# Mutating a nanobody against a cyanovirin-N domain protein

The target is a cyanovirin-N domain-containing protein from leotiomyceta.

Target sequence: MHLSTILTALTLASSVSAGFANSCSNCRLIINKAVAGYMVCDCKRTDGSTNTNADIHLGRCFGNNNGDLVPQLDGNFVHSCTVDALSPAAEHAWFLSVGCPRNDGSRHSYAVNLNAVGDISNNNGNLQCYGVN

Starting nanobody, numbered sequentially: DVQLVESGGGVVQPGGSLRLSCVASGYTNDFDDMGWYRQAPGKEREKVAHIILGIFTLYADSAKGRFTISRDESKNTVYLQMNSLRPEDTAAYYCRALDERSFRDYWGQGTLVTVSS

Folding the sequences together gives this model.
Amino acid sequence: MHLSTILTALTLASSVSAGFANSCSNCRLIINKAVAGYMVCDCKRTDGSTNTNADIHLGRCFGNNNGDLVPQLDGNFVHSCTVDALSPAAEHAWFLSVGCPRNDGSRHSYAVNLNAVGDISNNNGNLQCYGVN
Amino acid sequence: DVQLVESGGGVVQPGGSLRLSCVASGYTNDFDDMGWYRQAPGKEREKVAHIILGIFTLYADSAKGRFTISRDESKNTVYLQMNSLRPEDTAAYYCRALDERSFRDYWGQGTLVTVSS
Repeated sequence: MHLSTILTALTLASSVSAGFANSCSNCRLIINKAVAGYMVCDCKRTDGSTNTNADIHLGRCFGNNNGDLVPQLDGNFVHSCTVDALSPAAEHAWFLSVGCPRNDGSRHSYAVNLNAVGDISNNNGNLQCYGVN
Repeated sequence: DVQLVESGGGVVQPGGSLRLSCVASGYTNDFDDMGWYRQAPGKEREKVAHIILGIFTLYADSAKGRFTISRDESKNTVYLQMNSLRPEDTAAYYCRALDERSFRDYWGQGTLVTVSS
């Protein structure tokens, strides 16, 4: 059987913003085929309490550029891409597995560390990117 | 021209209940995500509850167990049933609708909820 190469291209466009995963945990996708692209986490507030249902539509944070998931305000990557899994890795890493079409009709399946790319942050228990939720 | 109009706010004693309504007009397609945000004096606006595709509900911790969001089958109206109200629920409550295709947000003017003894 042909092995699909999962290419984890972690090219460091250094995001200088503190990622959401420094203060959010237990992140999960809403895995219902009627709702795609929503991520929910437990996010700390500045008063020490935790919002256990902080959510964001990841389509507000990323677009699809010829098969690659790129940071883009309201890029709506879920319009064309599948969202396949969200997986924790080493502390403060959350890998989103996606399948995105290229312009030539092929699909690019790979994973991206949401804490390293995009402008996703926790503002007092509320997830946001580019200042929107 | 999409318009969202909230109603149902008012003054209520602690432990009381209110039902907020938000009627959408000028929109011919369903909104994918409708919900309620609130802003108390001196605080940032926070998401309270939203309903996605009319079926999947998400609540902030502060609302879970006390508030219930629902949407009518005509898809033009969303409700927030608020029970066991507390003084800290005092805020302006705003309806928000999101069209996922364009990610255009639509906001109501707000309805004031005051919980005081």

Every structure and binding outcome here is computed, and none is measured.

## CDR1 and CDR3

The first mutant combines Asp33→Arg and Glu100→Asp, and it ranks better than the starting design. Asp33 hydrogen-bonds to target Tyr38, whereas Arg33 lies against that ring and reaches the backbone of target Asn133, despite approaching the target's positive Arg60. The shorter Asp100 loses a hydrogen bond to target His57 but adds a backbone one to target Asn76. Neither mutation can be credited alone, and both enter the baseline, the running best design.

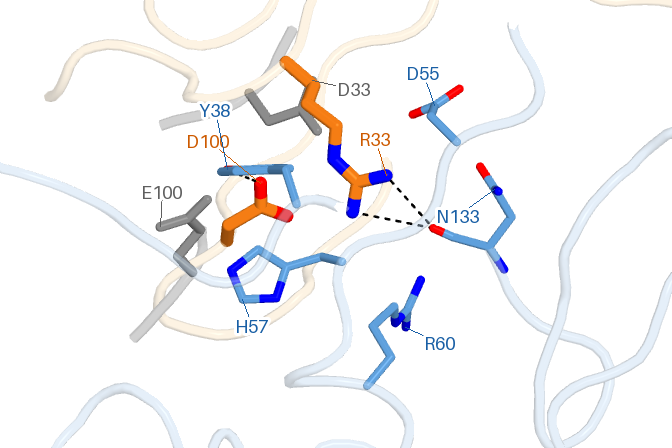
Asp33→Arg and Glu100→Asp, with old side chains gray, new ones orange, and target Tyr38, Asp55, His57, Arg60 and Asn133 blue. Each close-up shows one of several predicted models, with close polar atoms joined by dashes; the text goes by what most predictions agree on, which may be fewer bonds.

With Phe103→Met, predicted affinity increases. Methionine keeps the ring's contacts with target His57, Arg60, Asp74 and Asn76, gives up Gly59, and adds a backbone hydrogen bond to Arg60. Binder Arg33 also gains a salt bridge to target Asp55. A flexible side chain may let the loop settle more comfortably, and Met103 joins the baseline.

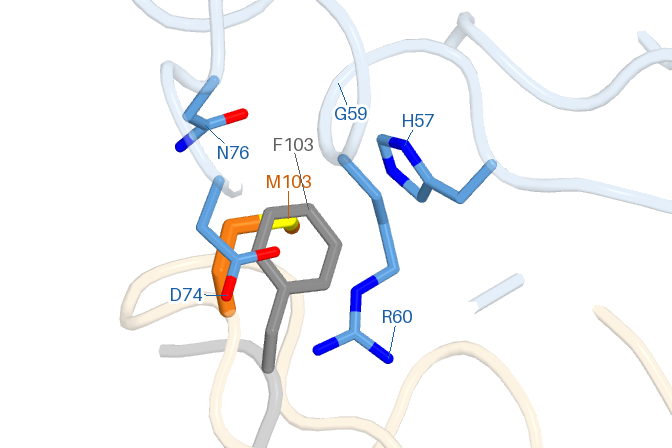
Phe103→Met among target His57, Gly59, Arg60, Asp74 and Asn76.

Arg96→Glu scores far below the baseline. Arg96 hydrogen-bonds to target Asn133 but sits near target Arg60, so reversing its charge might seem attractive. Yet the glutamate forms no salt bridge, nor any other persistent contact with the target.

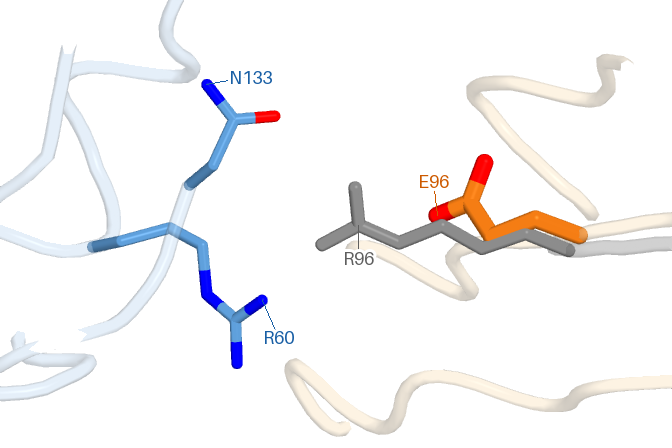
Arg96→Glu beside target Arg60 and Asn133.

Arg96→Lys leaves predicted affinity essentially unchanged. Lysine also loses the bond to target Asn133 and finds no lasting partner, so that loss alone cannot explain the glutamate result. Charge probably matters more at this position than the particular bond. The baseline keeps Arg96.

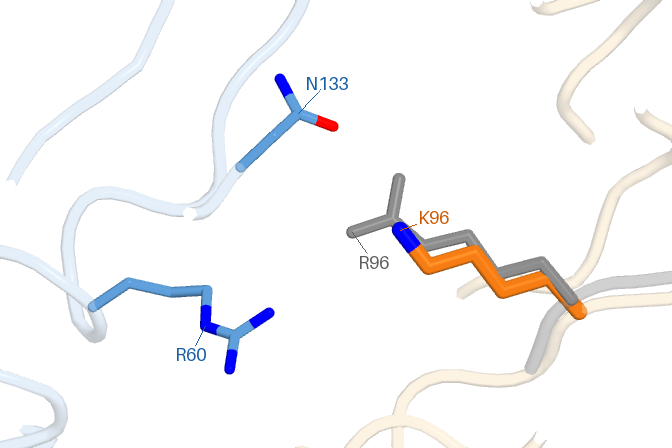
Arg96→Lys beside target Arg60 and Asn133.

## CDR2 and CDR3

The double mutant Tyr59→Phe and Asp100→Ser ranks level with the baseline. Either ring at 59 only grazes target Asn53. Serine, like aspartate, rests against target His57 and bonds through its backbone to target Asn76, which suggests that position 100 does not need a charge. Neither mutation is kept.

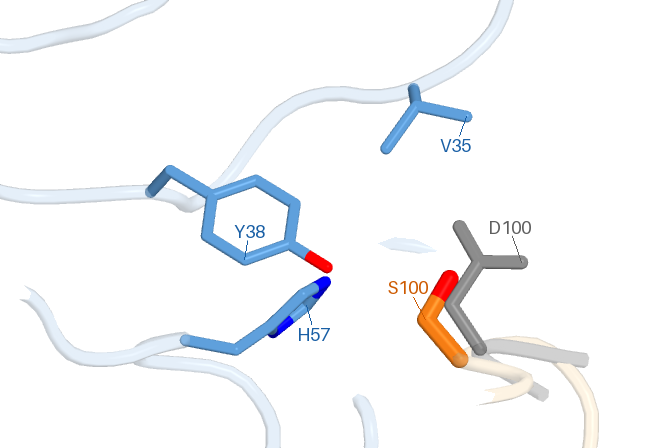
Asp100→Ser with target Val35, Tyr38 and His57.

Phe56→Tyr also scores about the same. The ring still meets target Ile30 and now adds packing and a hydrogen bond with target Asn32. Such a bond may merely replace one to water, giving little net gain. Phe56 stays.

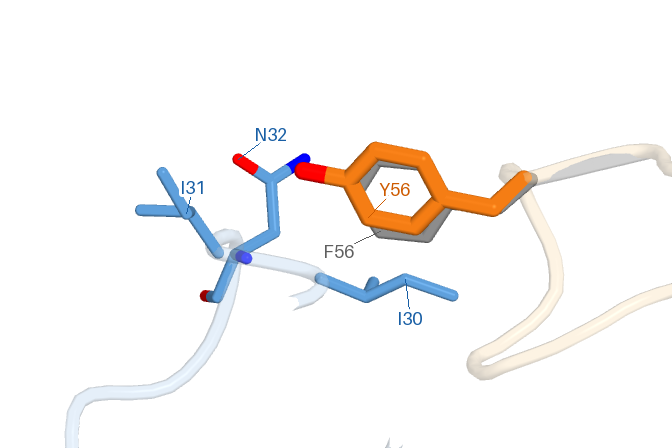
Phe56→Tyr near target Ile30, Ile31 and Asn32.

Pairing Phe56→Val with Met103→Leu makes no appreciable difference to predicted affinity. The smaller valine still reaches target Ile30, while leucine preserves methionine's contacts and adds target Gly59. Both sites seem to accept more than one hydrophobic shape, and the baseline is unchanged.

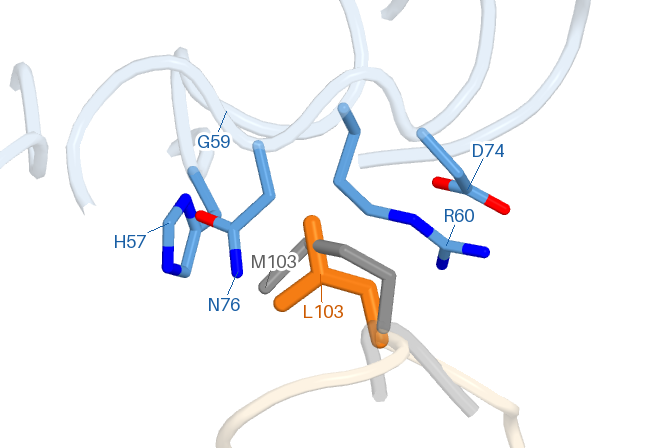
Met103→Leu among target His57, Gly59, Arg60, Asp74 and Asn76.

Tyr59→Asn together with Met103→Lys ranks far worse. Asn59 gains a backbone hydrogen bond to target Asn53, but Lys103 engages only target Asp74, abandoning His57, Arg60 and Asn76. A positive charge is plausibly unwelcome beside target Arg60, although the accompanying mutation prevents a firm attribution.

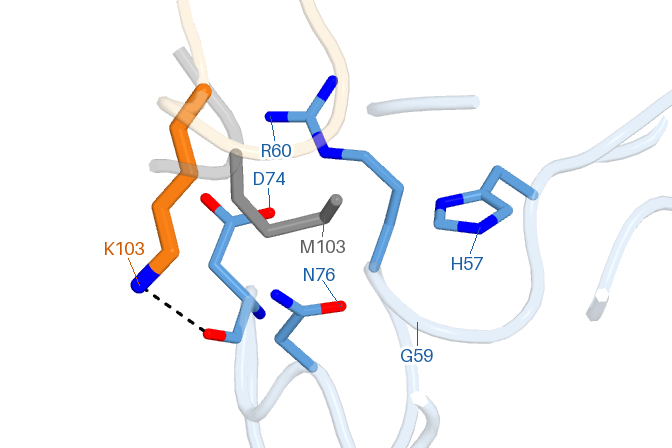
Met103→Lys with target His57, Gly59, Arg60, Asp74 and Asn76.

For Leu58→Tyr, predicted affinity is much lower. Leucine fits against target Val40, Asn53 and Asp55, while tyrosine retains only Asn53. Target Asp55 also loses its salt bridge with binder Lys47 and its packing with binder His50. The larger ring appears to disturb a whole cluster of contacts.

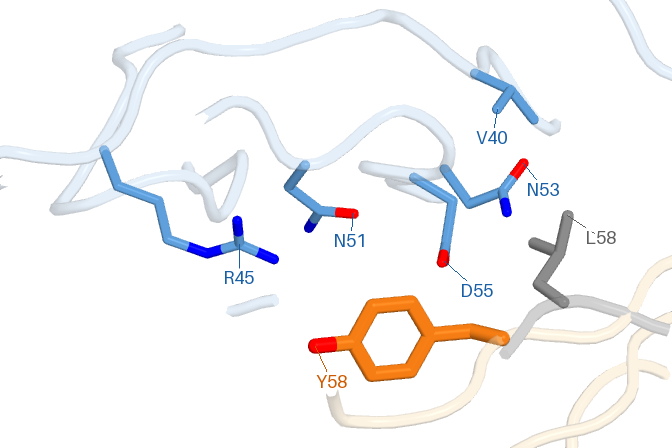
Leu58→Tyr near target Val40, Asn53 and Asp55.

Leu98→Gly scores below the baseline. Removing the side chain removes its contact with target His57, and binder Arg33 loses its links to target Asp55 and the Asn133 backbone. Leucine may therefore support neighbouring residues as well as cover the target, and glycine may also loosen the loop.

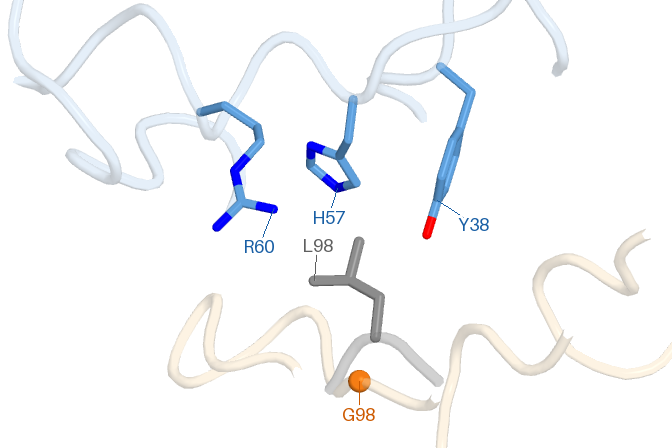
Leu98→Gly with target Tyr38, His57 and Arg60.

When Ile52→Arg is combined with Asp105→Trp, predicted affinity decreases sharply. In the baseline, Ile52 lies against target Tyr38 and Asp105 pairs with target Arg60. The mutant cannot be placed reliably on the target, so its contacts are unknown. Crowding a charge into a packing site and deleting a salt bridge are both plausible causes.

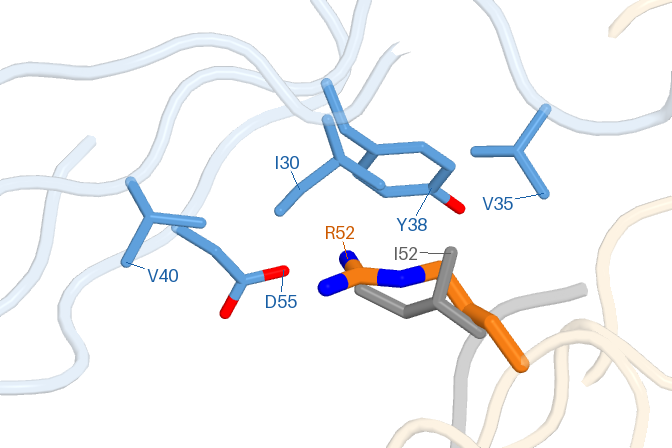
Ile52→Arg with target Ile30, Val35, Tyr38, Val40 and Asp55.

## CDR1 and its neighbouring loops

Asp32→Met with Leu53→Gln ranks about equal to the baseline. Met32 only brushes target Tyr38, against which aspartate packs. Gln53 trades leucine's packing with target Asn32 and Val35 for glancing contact with Val35 and Tyr38. Gains elsewhere, including a hydrogen bond from binder Asp100 to target Tyr38, may compensate. Neither mutation is carried forward.

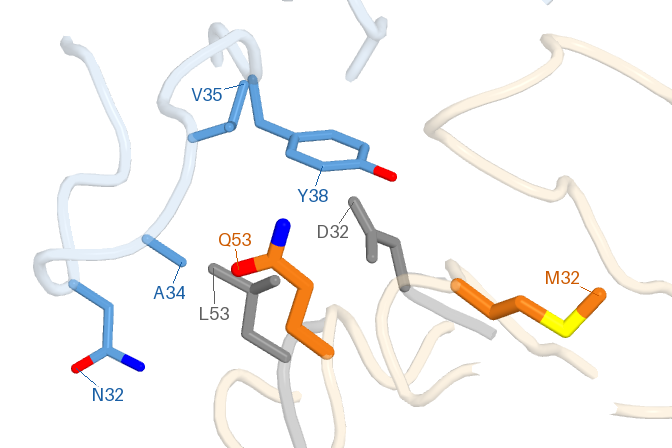
Asp32→Met and Leu53→Gln near target Asn32, Ala34, Val35 and Tyr38.

The mutant carrying Arg33→Phe and Leu98→Thr scores far below the baseline. Phenylalanine still contacts target Tyr38 but cannot reproduce arginine's salt bridge to target Asp55 or its hydrogen bond to the Asn133 backbone. Threonine, meanwhile, loses leucine's hold on target His57. Either loss, or both, could account for the result.

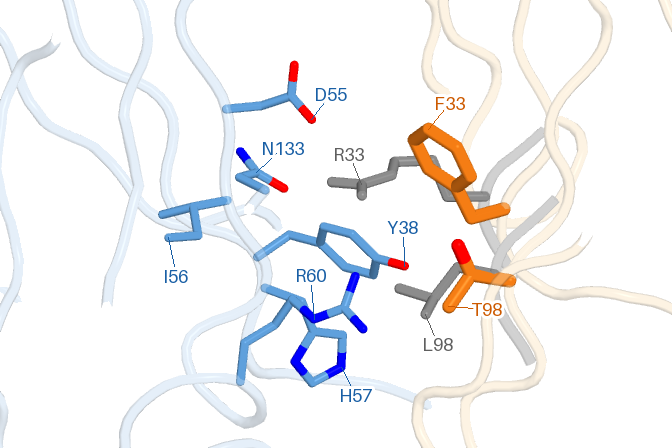
Arg33→Phe and Leu98→Thr with target Tyr38, Asp55, His57, Arg60 and Asn133.

With Asp32→Gly, predicted affinity is higher. Glycine itself makes less contact with target Tyr38 than aspartate does, but binder Arg33 gains a backbone hydrogen bond to that tyrosine and a further bond to target Asn133. Binder Ile52 also reaches target Ile30. Glycine's backbone freedom may let its neighbours fit better, and Gly32 enters the baseline.

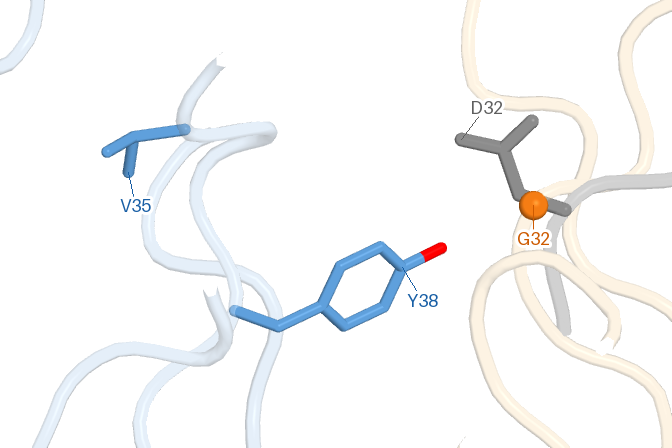
Asp32→Gly beside target Val35 and Tyr38.

Arg33→Trp plus Met103→Lys ranks far worse than this baseline. Tryptophan keeps the contacts with target Tyr38 and hydrogen-bonds to target Asp55, but the salt bridge and the bonds to target Asn133 disappear. Lysine retains much of methionine's packing and bonds to target His57, yet loses target Asn76 and the backbone bond to Arg60. The pair probably removes a useful positive charge and adds an awkward one, though the effects cannot be separated.

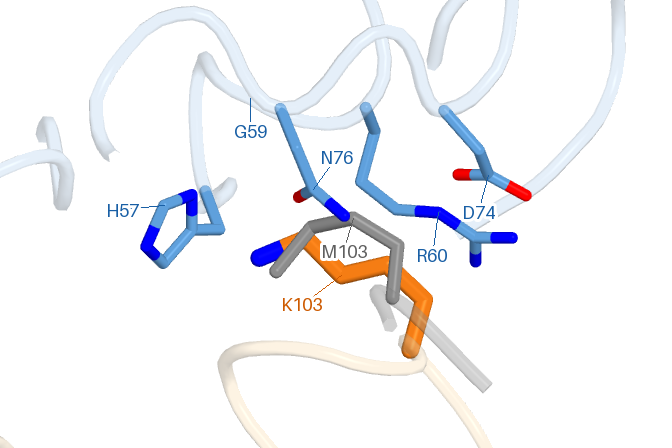
Met103→Lys among target His57, Gly59, Arg60, Asp74 and Asn76.

## The whole interface

The best design carries Asp32→Gly, Asp33→Arg, Glu100→Asp and Phe103→Met. It ranks far better than the starting nanobody, and its interface is predicted with confidence.

Final sequence: DVQLVESGGGVVQPGGSLRLSCVASGYTNDFGRMGWYRQAPGKEREKVAHIILGIFTLYADSAKGRFTISRDESKNTVYLQMNSLRPEDTAAYYCRALDDRSMRDYWGQGTLVTVSS

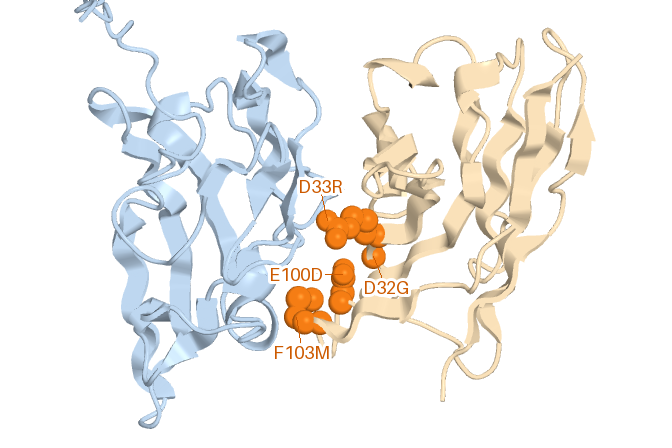
The final complex, with the target pale blue, the binder pale orange and side chains that differ from the start as orange spheres.

Around target Tyr38, Asp55 and Asn133, the predictions favor arginine at binder position 33, with glycine beside it at 32. Binder Lys47, His50, Ile52 and Leu58 complete the cluster around target Asp55, and position 58 suits leucine much better than the bulkier tyrosine.

Around target His57 and Arg60, they favor leucine at binder position 98 and a nonaromatic hydrophobic side chain, methionine or leucine, at 103. Position 96 suits arginine or lysine, and binder Asp105 supplies a salt bridge to target Arg60, although its contribution is never isolated. Binder positions 53, 56, 59 and 100 appear more tolerant.

The predictions argue against glutamate at 96, tyrosine at 58 and glycine at 98. On the less direct evidence of double mutants, they also disfavor an aromatic residue at 33, lysine at 103, and arginine at 52 combined with tryptophan at 105.